The surface this nanobody covers on its target, a PilZ domain-containing protein from Paenibacillus, is made mostly of β-strands and neighbouring loops. Arginine and lysine side chains lie across it, among aromatic rings and small nonpolar residues.

Target sequence: MENRRKEPFRYSLTPPTGCFIQITTINQSAVASKLAEAVLIDISKAGCRIQTSLNLHVVQNLIGASIHLHLGENSQVYTGYVRWQRQVADGLFHYGMKLELDAAQKEQLNIDLRTLAAERKIMVI

Starting nanobody: QVQLQESGGGLVQAGGSLRLSCAASGSNISIYDMGWYRQAPGKQRELVAHSSTDGITLYADSVKGRFTISRDNAKNTVYLQMNSLKPEDTAVYYCNADKYTGDYFDDDYWGQGTQVTVSS

Structure prediction before any mutation:
Amino acid sequence: MENRRKEPFRYSLTPPTGCFIQITTINQSAVASKLAEAVLIDISKAGCRIQTSLNLHVVQNLIGASIHLHLGENSQVYTGYVRWQRQVADGLFHYGMKLELDAAQKEQLNIDLRTLAAERKIMVI
Amino acid sequence: QVQLQESGGGLVQAGGSLRLSCAASGSNISIYDMGWYRQAPGKQRELVAHSSTDGITLYADSVKGRFTISRDNAKNTVYLQMNSLKPEDTAVYYCNADKYTGDYFDDDYWGQGTQVTVSS
Repeated sequence: MENRRKEPFRYSLTPPTGCFIQITTINQSAVASKLAEAVLIDISKAGCRIQTSLNLHVVQNLIGASIHLHLGENSQVYTGYVRWQRQVADGLFHYGMKLELDAAQKEQLNIDLRTLAAERKIMVI
Repeated sequence: QVQLQESGGGLVQAGGSLRLSCAASGSNISIYDMGWYRQAPGKQRELVAHSSTDGITLYADSVKGRFTISRDNAKNTVYLQMNSLKPEDTAVYYCNADKYTGDYFDDDYWGQGTQVTVSS
């Protein structure tokens, strides 16, 4: 059960928070793409789950992406790789994204998440 | 939890081949997504080969058809076979183990890296 967990804490956003996703590379080749509307379902310092109506066709490709979050007054951009795609309803997809954060970004994200949890705006799962 | 050690790097002429090995200890590689990253001087580290626990392999376009990632679970080792090497493949190569259990991501684990230098 969760009290024996050795993984980083994961935070559920209730209600889920709007964000944007942008595909930046396909198989490490740079691509031009637009910001697409998405919803952040949960997040940790290592990864996140997002929801969007956009089908990214990720099954056979290394998909590099950025997520654009507004936490409080500041914008944050995190980059990483989309690791899985799951259709959860007709025209609606969830994506699991591995975040590639440097040490400073990890520390800032941890601070932001703990602050939001203390303000009861997110929940530790 | 898992410790990774790369080997097999070195100096090689363009067009040559190398096989990198990533020996794992402390945990079984079968429960990890495994990957090879590289970092050239002055550049950001990039993922070049990926092996999922479900048997899917994916590659950067720059190495497709030349590089092959494989696993030997009995030796708890991941390999990167690198053929038709080019000077632009010169980098430090890092092995990565990424624990993935359904929807959860954990911190990943890295080796210390092995230098590959391809001379023209």

Residues are numbered sequentially along each chain, without an antibody numbering scheme. Nothing here is measured in a laboratory: the structures and the effect of each mutation are computed.

At the start, the nanobody's CDR3 loop lies over target R49, R83, W84 and K98 and reaches toward P8 and R10. Its CDR2 and framework meet the target around N27 to S29 and Q60 to L62. Every mutation is made in the nanobody and judged against the working design, the best so far.

## Design 1: I56L and D103T

With I56L in CDR2 and D103T in CDR3, predicted affinity falls. Nanobody I56 only grazes target V59, whereas D103 forms salt bridges with target R49 and R86 and rests against W84. The variant cannot be placed reliably on the target, and the effects of its mutations cannot be separated. The starting nanobody remains the working design.

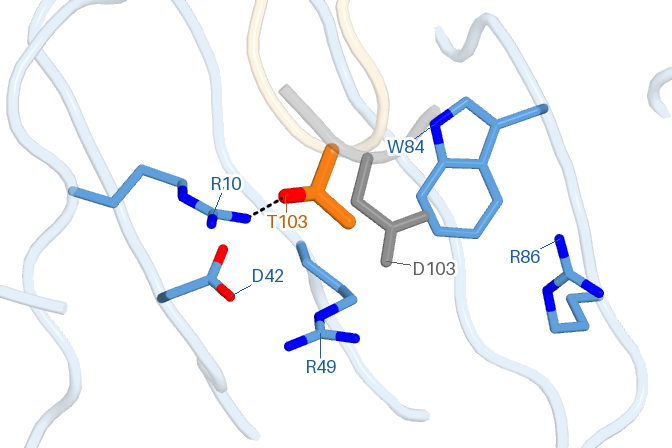
D103T near target R49, W84 and R86, with the old side chain in gray, the new one in orange and target residues in blue. Throughout, dashed lines are the polar contacts of just the one model drawn; the text goes by what most predictions agree on, which may be fewer bonds.

## Design 2: T101I

The CDR3 mutation T101I makes the modelled interaction stronger. Neither threonine nor isoleucine holds a steady contact with the target. Nearby, nanobody D107 comes to rest against target P8, and D106 approaches the like-charged target E7. The loop may be settling differently, but the contacts do not explain the gain. T101I is carried forward.

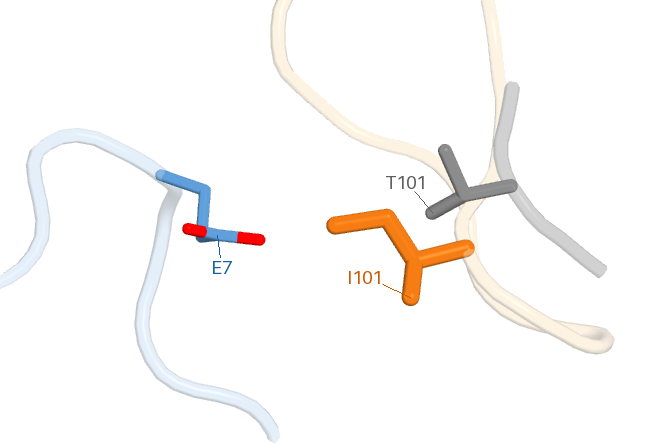
T101I shown with target E7.

## Design 3: F105G

F105G, in CDR3, is predicted to impair binding severely. The nanobody's phenylalanine lies against target A46, G47, R83, G96, M97 and K98, while its backbone hydrogen-bonds to R10. Small residues and the aliphatic stems of long ones make a good seat for a ring. Glycine would leave that seat empty, which may explain why no dependable complex emerges. F105 stays.

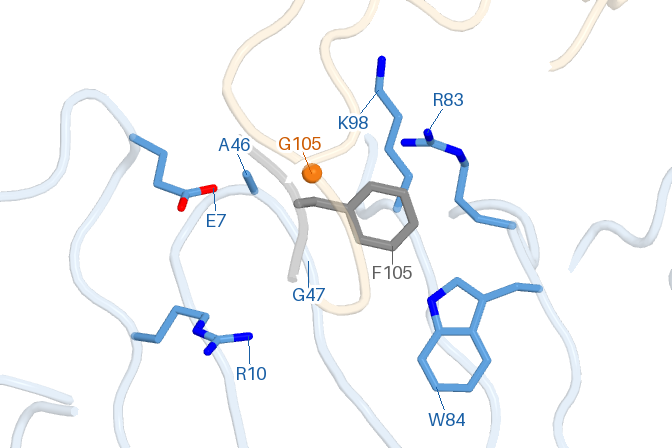
F105G among target R10, A46, G47, R83, W84 and K98.

## Design 4: Y104F

Y104F, also in CDR3, leaves predicted affinity about the same. The tyrosine touches target R10, D42 and R49 and hydrogen-bonds to R49; phenylalanine keeps only the R10 contact. Nanobody D106 also loses its unfavorable approach to target E7. Either the hydrogen bond is worth little or the changes offset each other. The working design keeps Y104.

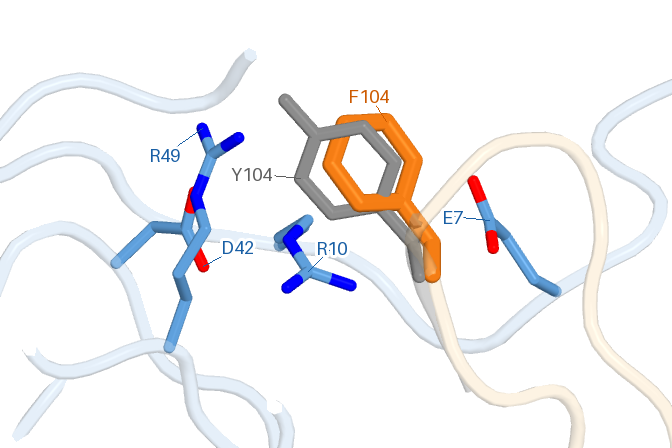
Y104F beside target E7, R10, D42 and R49.

## Design 5: D108N

With D108N in CDR3, the nanobody is expected to be a much weaker binder. The aspartate lies against target K98 and forms a salt bridge with it, despite the like charge of target E100 nearby. Asparagine has almost the same shape but is neutral, and the variant's placement becomes uncertain. Attraction to the lysine appears to outweigh repulsion from the glutamate, and D108 is retained.

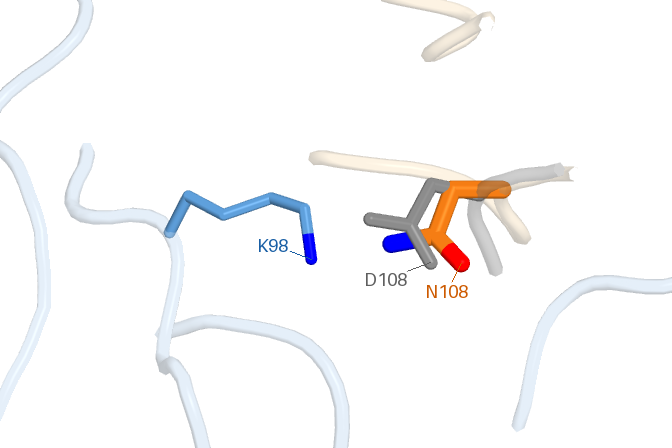
D108N next to target K98.

## Design 6: D106E

Predicted affinity rises with the CDR3 mutation D106E. The aspartate sits against target E7, acid beside acid, while the longer glutamate only brushes target K6, P8 and A46. Elsewhere, nanobody D33 gains a salt bridge with target R83, and nanobody Y37 loses its hydrogen bond to that arginine. Relieved repulsion and the new ion pair are both plausible contributors. D106E joins T101I in the working design.

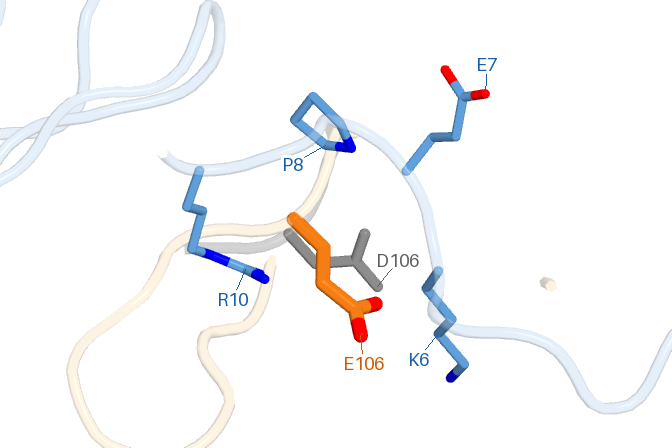
D106E near target K6, E7, P8 and R10.

## Design 7: N96L and D107F

When N96L and D107F are combined in CDR3, the modelled interaction gets far weaker. Beforehand, nanobody N96 hydrogen-bonds to target K98 and D107 rests against target P8. Leucine cannot make that side-chain bond, and phenylalanine puts bulk in place of a small acid. Either could be responsible, and the variant has no trustworthy geometry to tell them apart. Neither is kept.

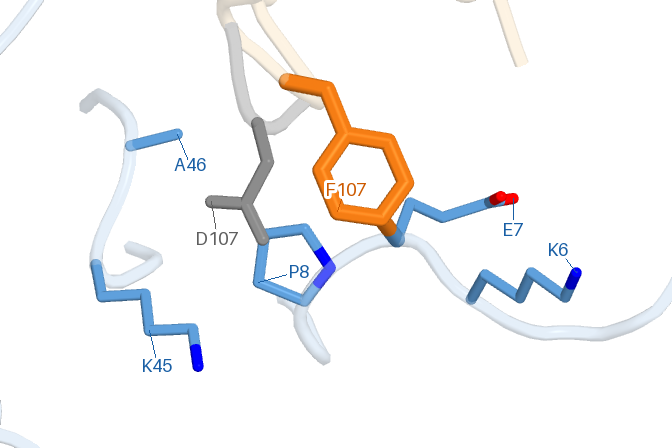
D107F with target K6, E7, P8, K45 and A46.

## Design 8: L58F and D98L

Pairing L58F in CDR2 with D98L in CDR3 is predicted to impair binding sharply. Nanobody L58 fits against target Q60, N61 and L62, and nanobody D98 forms salt bridges with target R83 and K98. The mutations enlarge the former and strip the charge from the latter. With no reliable complex, the cost cannot be divided between them, and both are dropped.

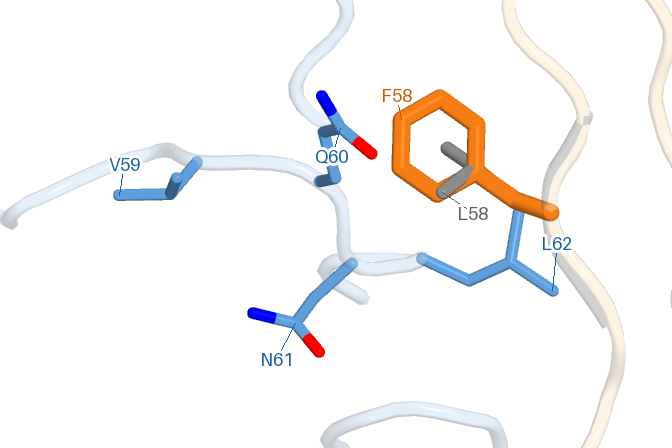
L58F, laid onto the earlier design's pose, beside target V59, Q60, N61 and L62.

## Design 9: F105H and E106D

Predicted affinity falls steeply with F105H and E106D in CDR3. Nanobody F105 occupies its seat, now also touching target W84, while E106 skims target K6, P8 and A46. The variant cannot be positioned with confidence. Since E106D merely restores the aspartate of design 2, which does form a defined complex, suspicion falls on histidine: its smaller, more polar ring probably suits the seat poorly. The working design is unchanged.

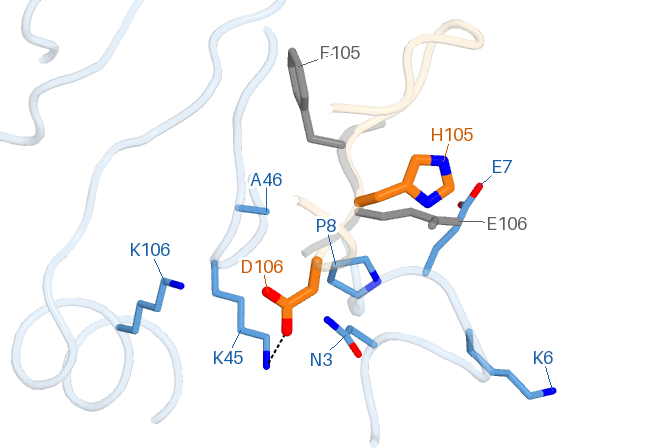
F105H and E106D with target K6, E7, P8, K45 and A46.

## Design 10: L58P and D98R

L58P in CDR2 together with D98R in CDR3 is expected to give a far weaker binder. Proline shortens the side chain that meets target Q60 to L62 and constrains the backbone. Arginine puts a positive charge where an acid paired with target R83 and K98. Both could do harm, but the resulting arrangement is too uncertain to interpret. Neither is carried forward.

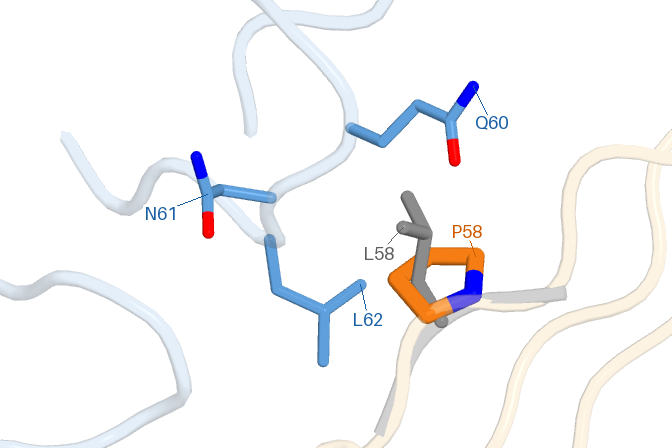
L58P, overlaid on the earlier design's pose, near target Q60, N61 and L62.

## Design 11: D98N

D98N alone makes the modelled interaction much weaker. Asparagine preserves the size of this CDR3 residue but cannot form its salt bridges with target R83 and K98, and no convincing complex is found. The position appears to need a negative charge, which also fits the leucine and arginine variants. Those results therefore say little about nanobody L58. D98 stays.

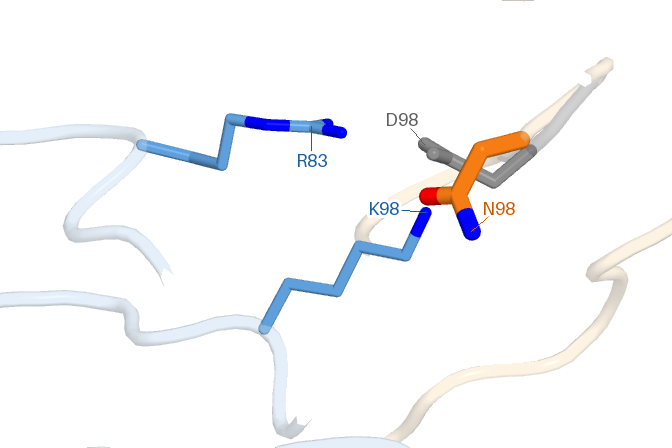
D98N, superimposed on the earlier design's pose, with target R83 and K98.

## Design 12: I56T and D103G

The combination of I56T in CDR2 and D103G in CDR3 is predicted to improve binding. Nanobody residue 56 has no steady target contact before or after. At 103, the salt bridges with target R49 and R86 give way to a backbone hydrogen bond to target W84. Glycine may let the loop lie closer, although this design alone cannot assign the credit. Both mutations enter the working design.

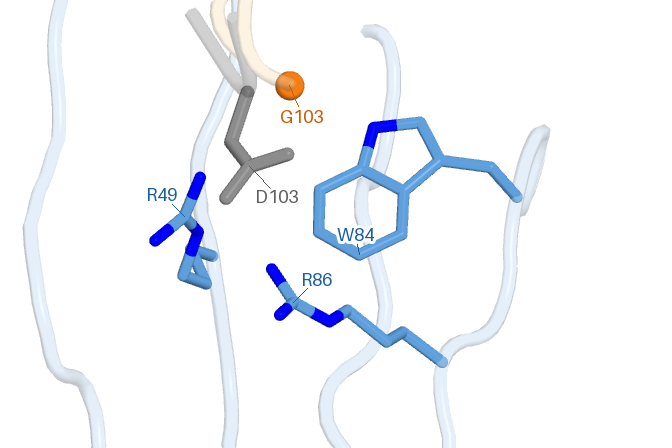
D103G near target R49, W84 and R86.

## Design 13: D33Y

D33Y, in CDR1, brings a large fall in predicted affinity. Tyrosine still lies against target R83 but cannot replace the aspartate's salt bridge. Backbone hydrogen bonds also disappear, from nanobody L47 to target Y81 and from nanobody G103 to target W84. The lost charge and added bulk seem to disturb the fit well beyond the mutated site. D33 is retained.

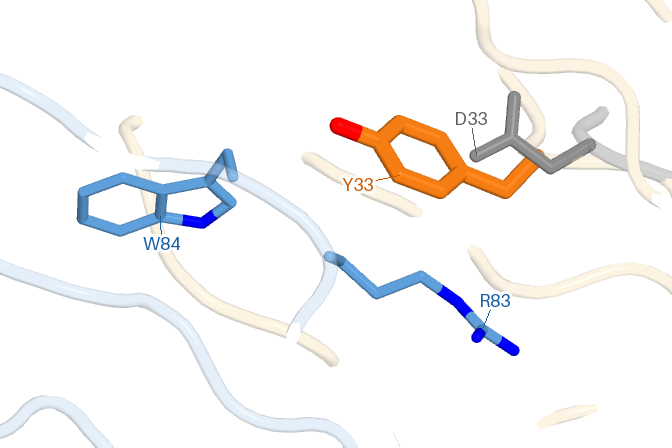
D33Y beside target R83 and W84.

## Design 14: G103Y and F105I

With G103Y and F105I in CDR3, the nanobody is expected to bind far more weakly. Tyrosine adds a large ring where glycine's backbone bonds to target W84, and isoleucine puts a branched chain in the seat that holds phenylalanine's flat ring. Crowding and poor filling are both possible, but no credible structure distinguishes them. Both mutations are set aside.

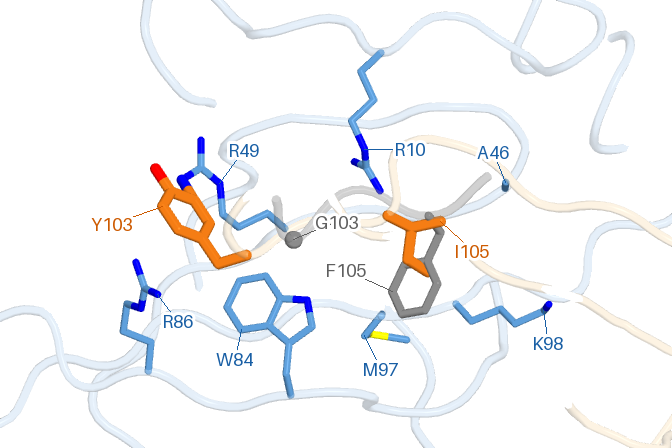
G103Y and F105I among target R10, A46, R49, W84, R86, M97 and K98.

## Design 15: F105Y

The modelled interaction gets far weaker with F105Y. The only addition to this CDR3 ring is a hydroxyl, yet the nanobody no longer has a well-defined placement. The seat around target A46, G47, G96 and M97 may lack room or a hydrogen-bond partner for that group. Alongside the glycine, histidine and isoleucine variants, this suggests a close match to phenylalanine's shape and nonpolar character. F105 stays.

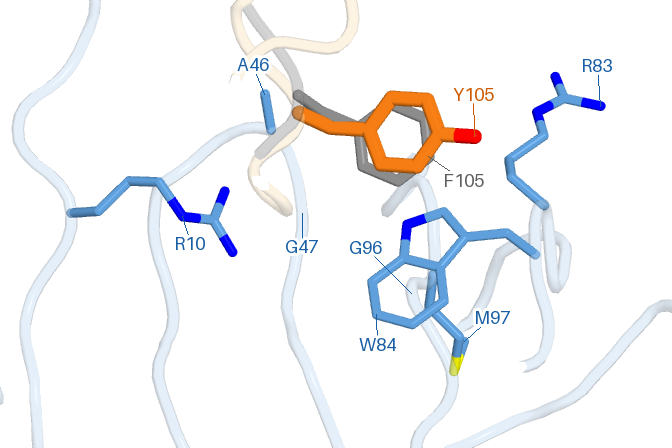
F105Y with target R10, A46, G47, R83, W84, G96 and M97.

## Design 16: G103D

Restoring the CDR3 aspartate with G103D is predicted to impair binding. Its salt bridges with target R49 and R86 return, as does its side-chain contact with W84. However, the backbone hydrogen bond to W84 is lost, and nanobody Y104 parts from target R49. This isolates position 103 and supports glycine's role in design 12: a close backbone fit appears worth more here than ion pairs. G103 is kept.

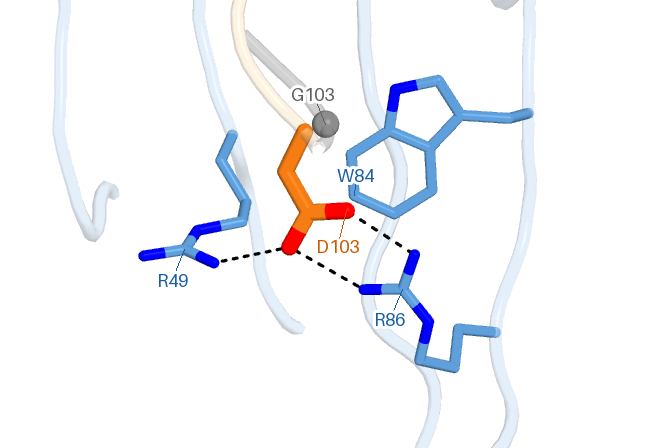
G103D next to target R49, W84 and R86.

## Design 17: D107G

Predicted affinity falls sharply with D107G in CDR3. The aspartate rests against target P8, whereas glycine makes no lasting contact. Nanobody Y37 gains hydrogen bonds to target R83 and K98, and Y100 meets R83. Meanwhile, nanobody D33 loses its salt bridge to R83, F105 leaves target W84, and D108 no longer lies against K98. Such widespread change suggests that D107 helps hold the loop in position, and it is retained.

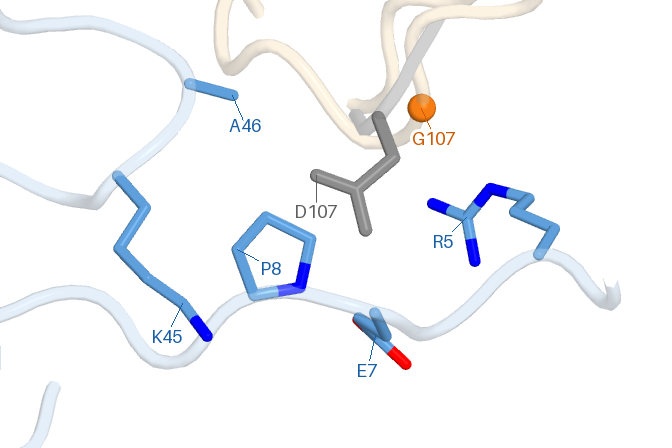
D107G near target R5, E7, P8, K45 and A46.

## Design 18: Y100H

Y100H, in CDR3, leaves the modelled interaction essentially unchanged. Histidine lies against target W84 just as tyrosine does, suggesting that either flat ring serves this contact. The working design keeps Y100.

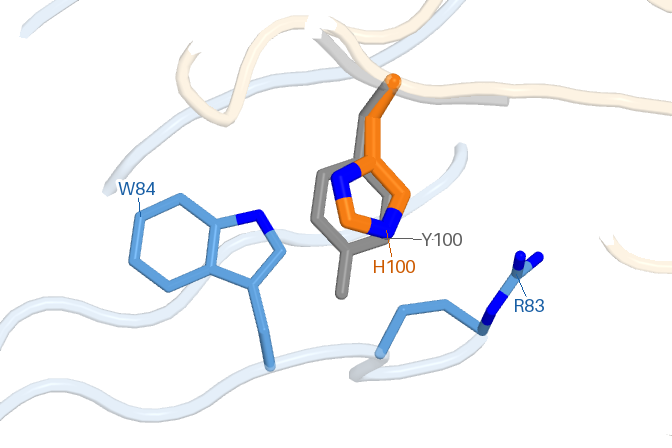
Y100H beside target R83 and W84.

## What the predictions favor

The best design overall is design 12, which carries I56T, T101I, D103G and D106E. Its interface is modelled with confidence, and it is expected to be a much stronger binder than the starting nanobody.

Final nanobody: QVQLQESGGGLVQAGGSLRLSCAASGSNISIYDMGWYRQAPGKQRELVAHSSTDGTTLYADSVKGRFTISRDNAKNTVYLQMNSLKPEDTAVYYCNADKYIGGYFEDDYWGQGTQVTVSS

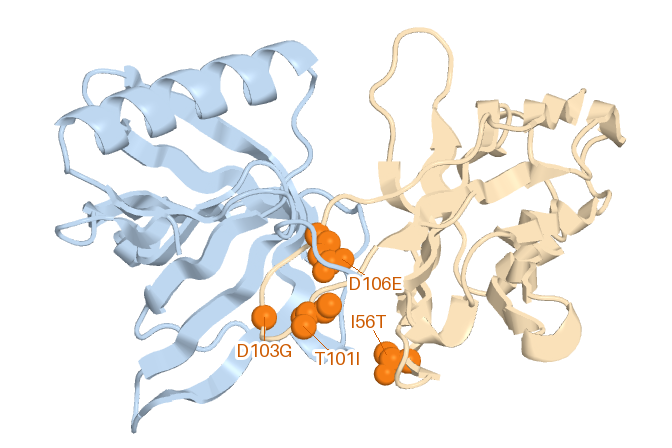
The whole final complex, with the target in pale blue, the nanobody in pale orange and side chains that differ from the start as orange spheres.

The predictions favor a binder that places phenylalanine at 105, against target A46, G47, G96 and M97, and meets the neighbouring positive charges with acids. Nanobody D33 and D98 pair with target R83, and nanobody D108 with target K98. Even a neutral amide is a costly substitute at 98 or 108.

Elsewhere in CDR3, fit seems to matter more than ion pairing. Glycine is preferred at 103, where the backbone bonds to target W84, and aspartate over glycine at 107, beside target P8. Glutamate at 106 avoids the close approach to target E7, while isoleucine at 101 helps for reasons the contacts leave open. Positions 100 and 104 each accept the alternative ring tried. Nanobody Y37, L47, H50, L58, A60 and D61 complete the interface, though none is tested alone.

The changes to avoid, on these predictions, are replacing F105 even with a similar ring, removing the acids that face target R83 and K98, and giving up the backbone fit at 103 for extra salt bridges.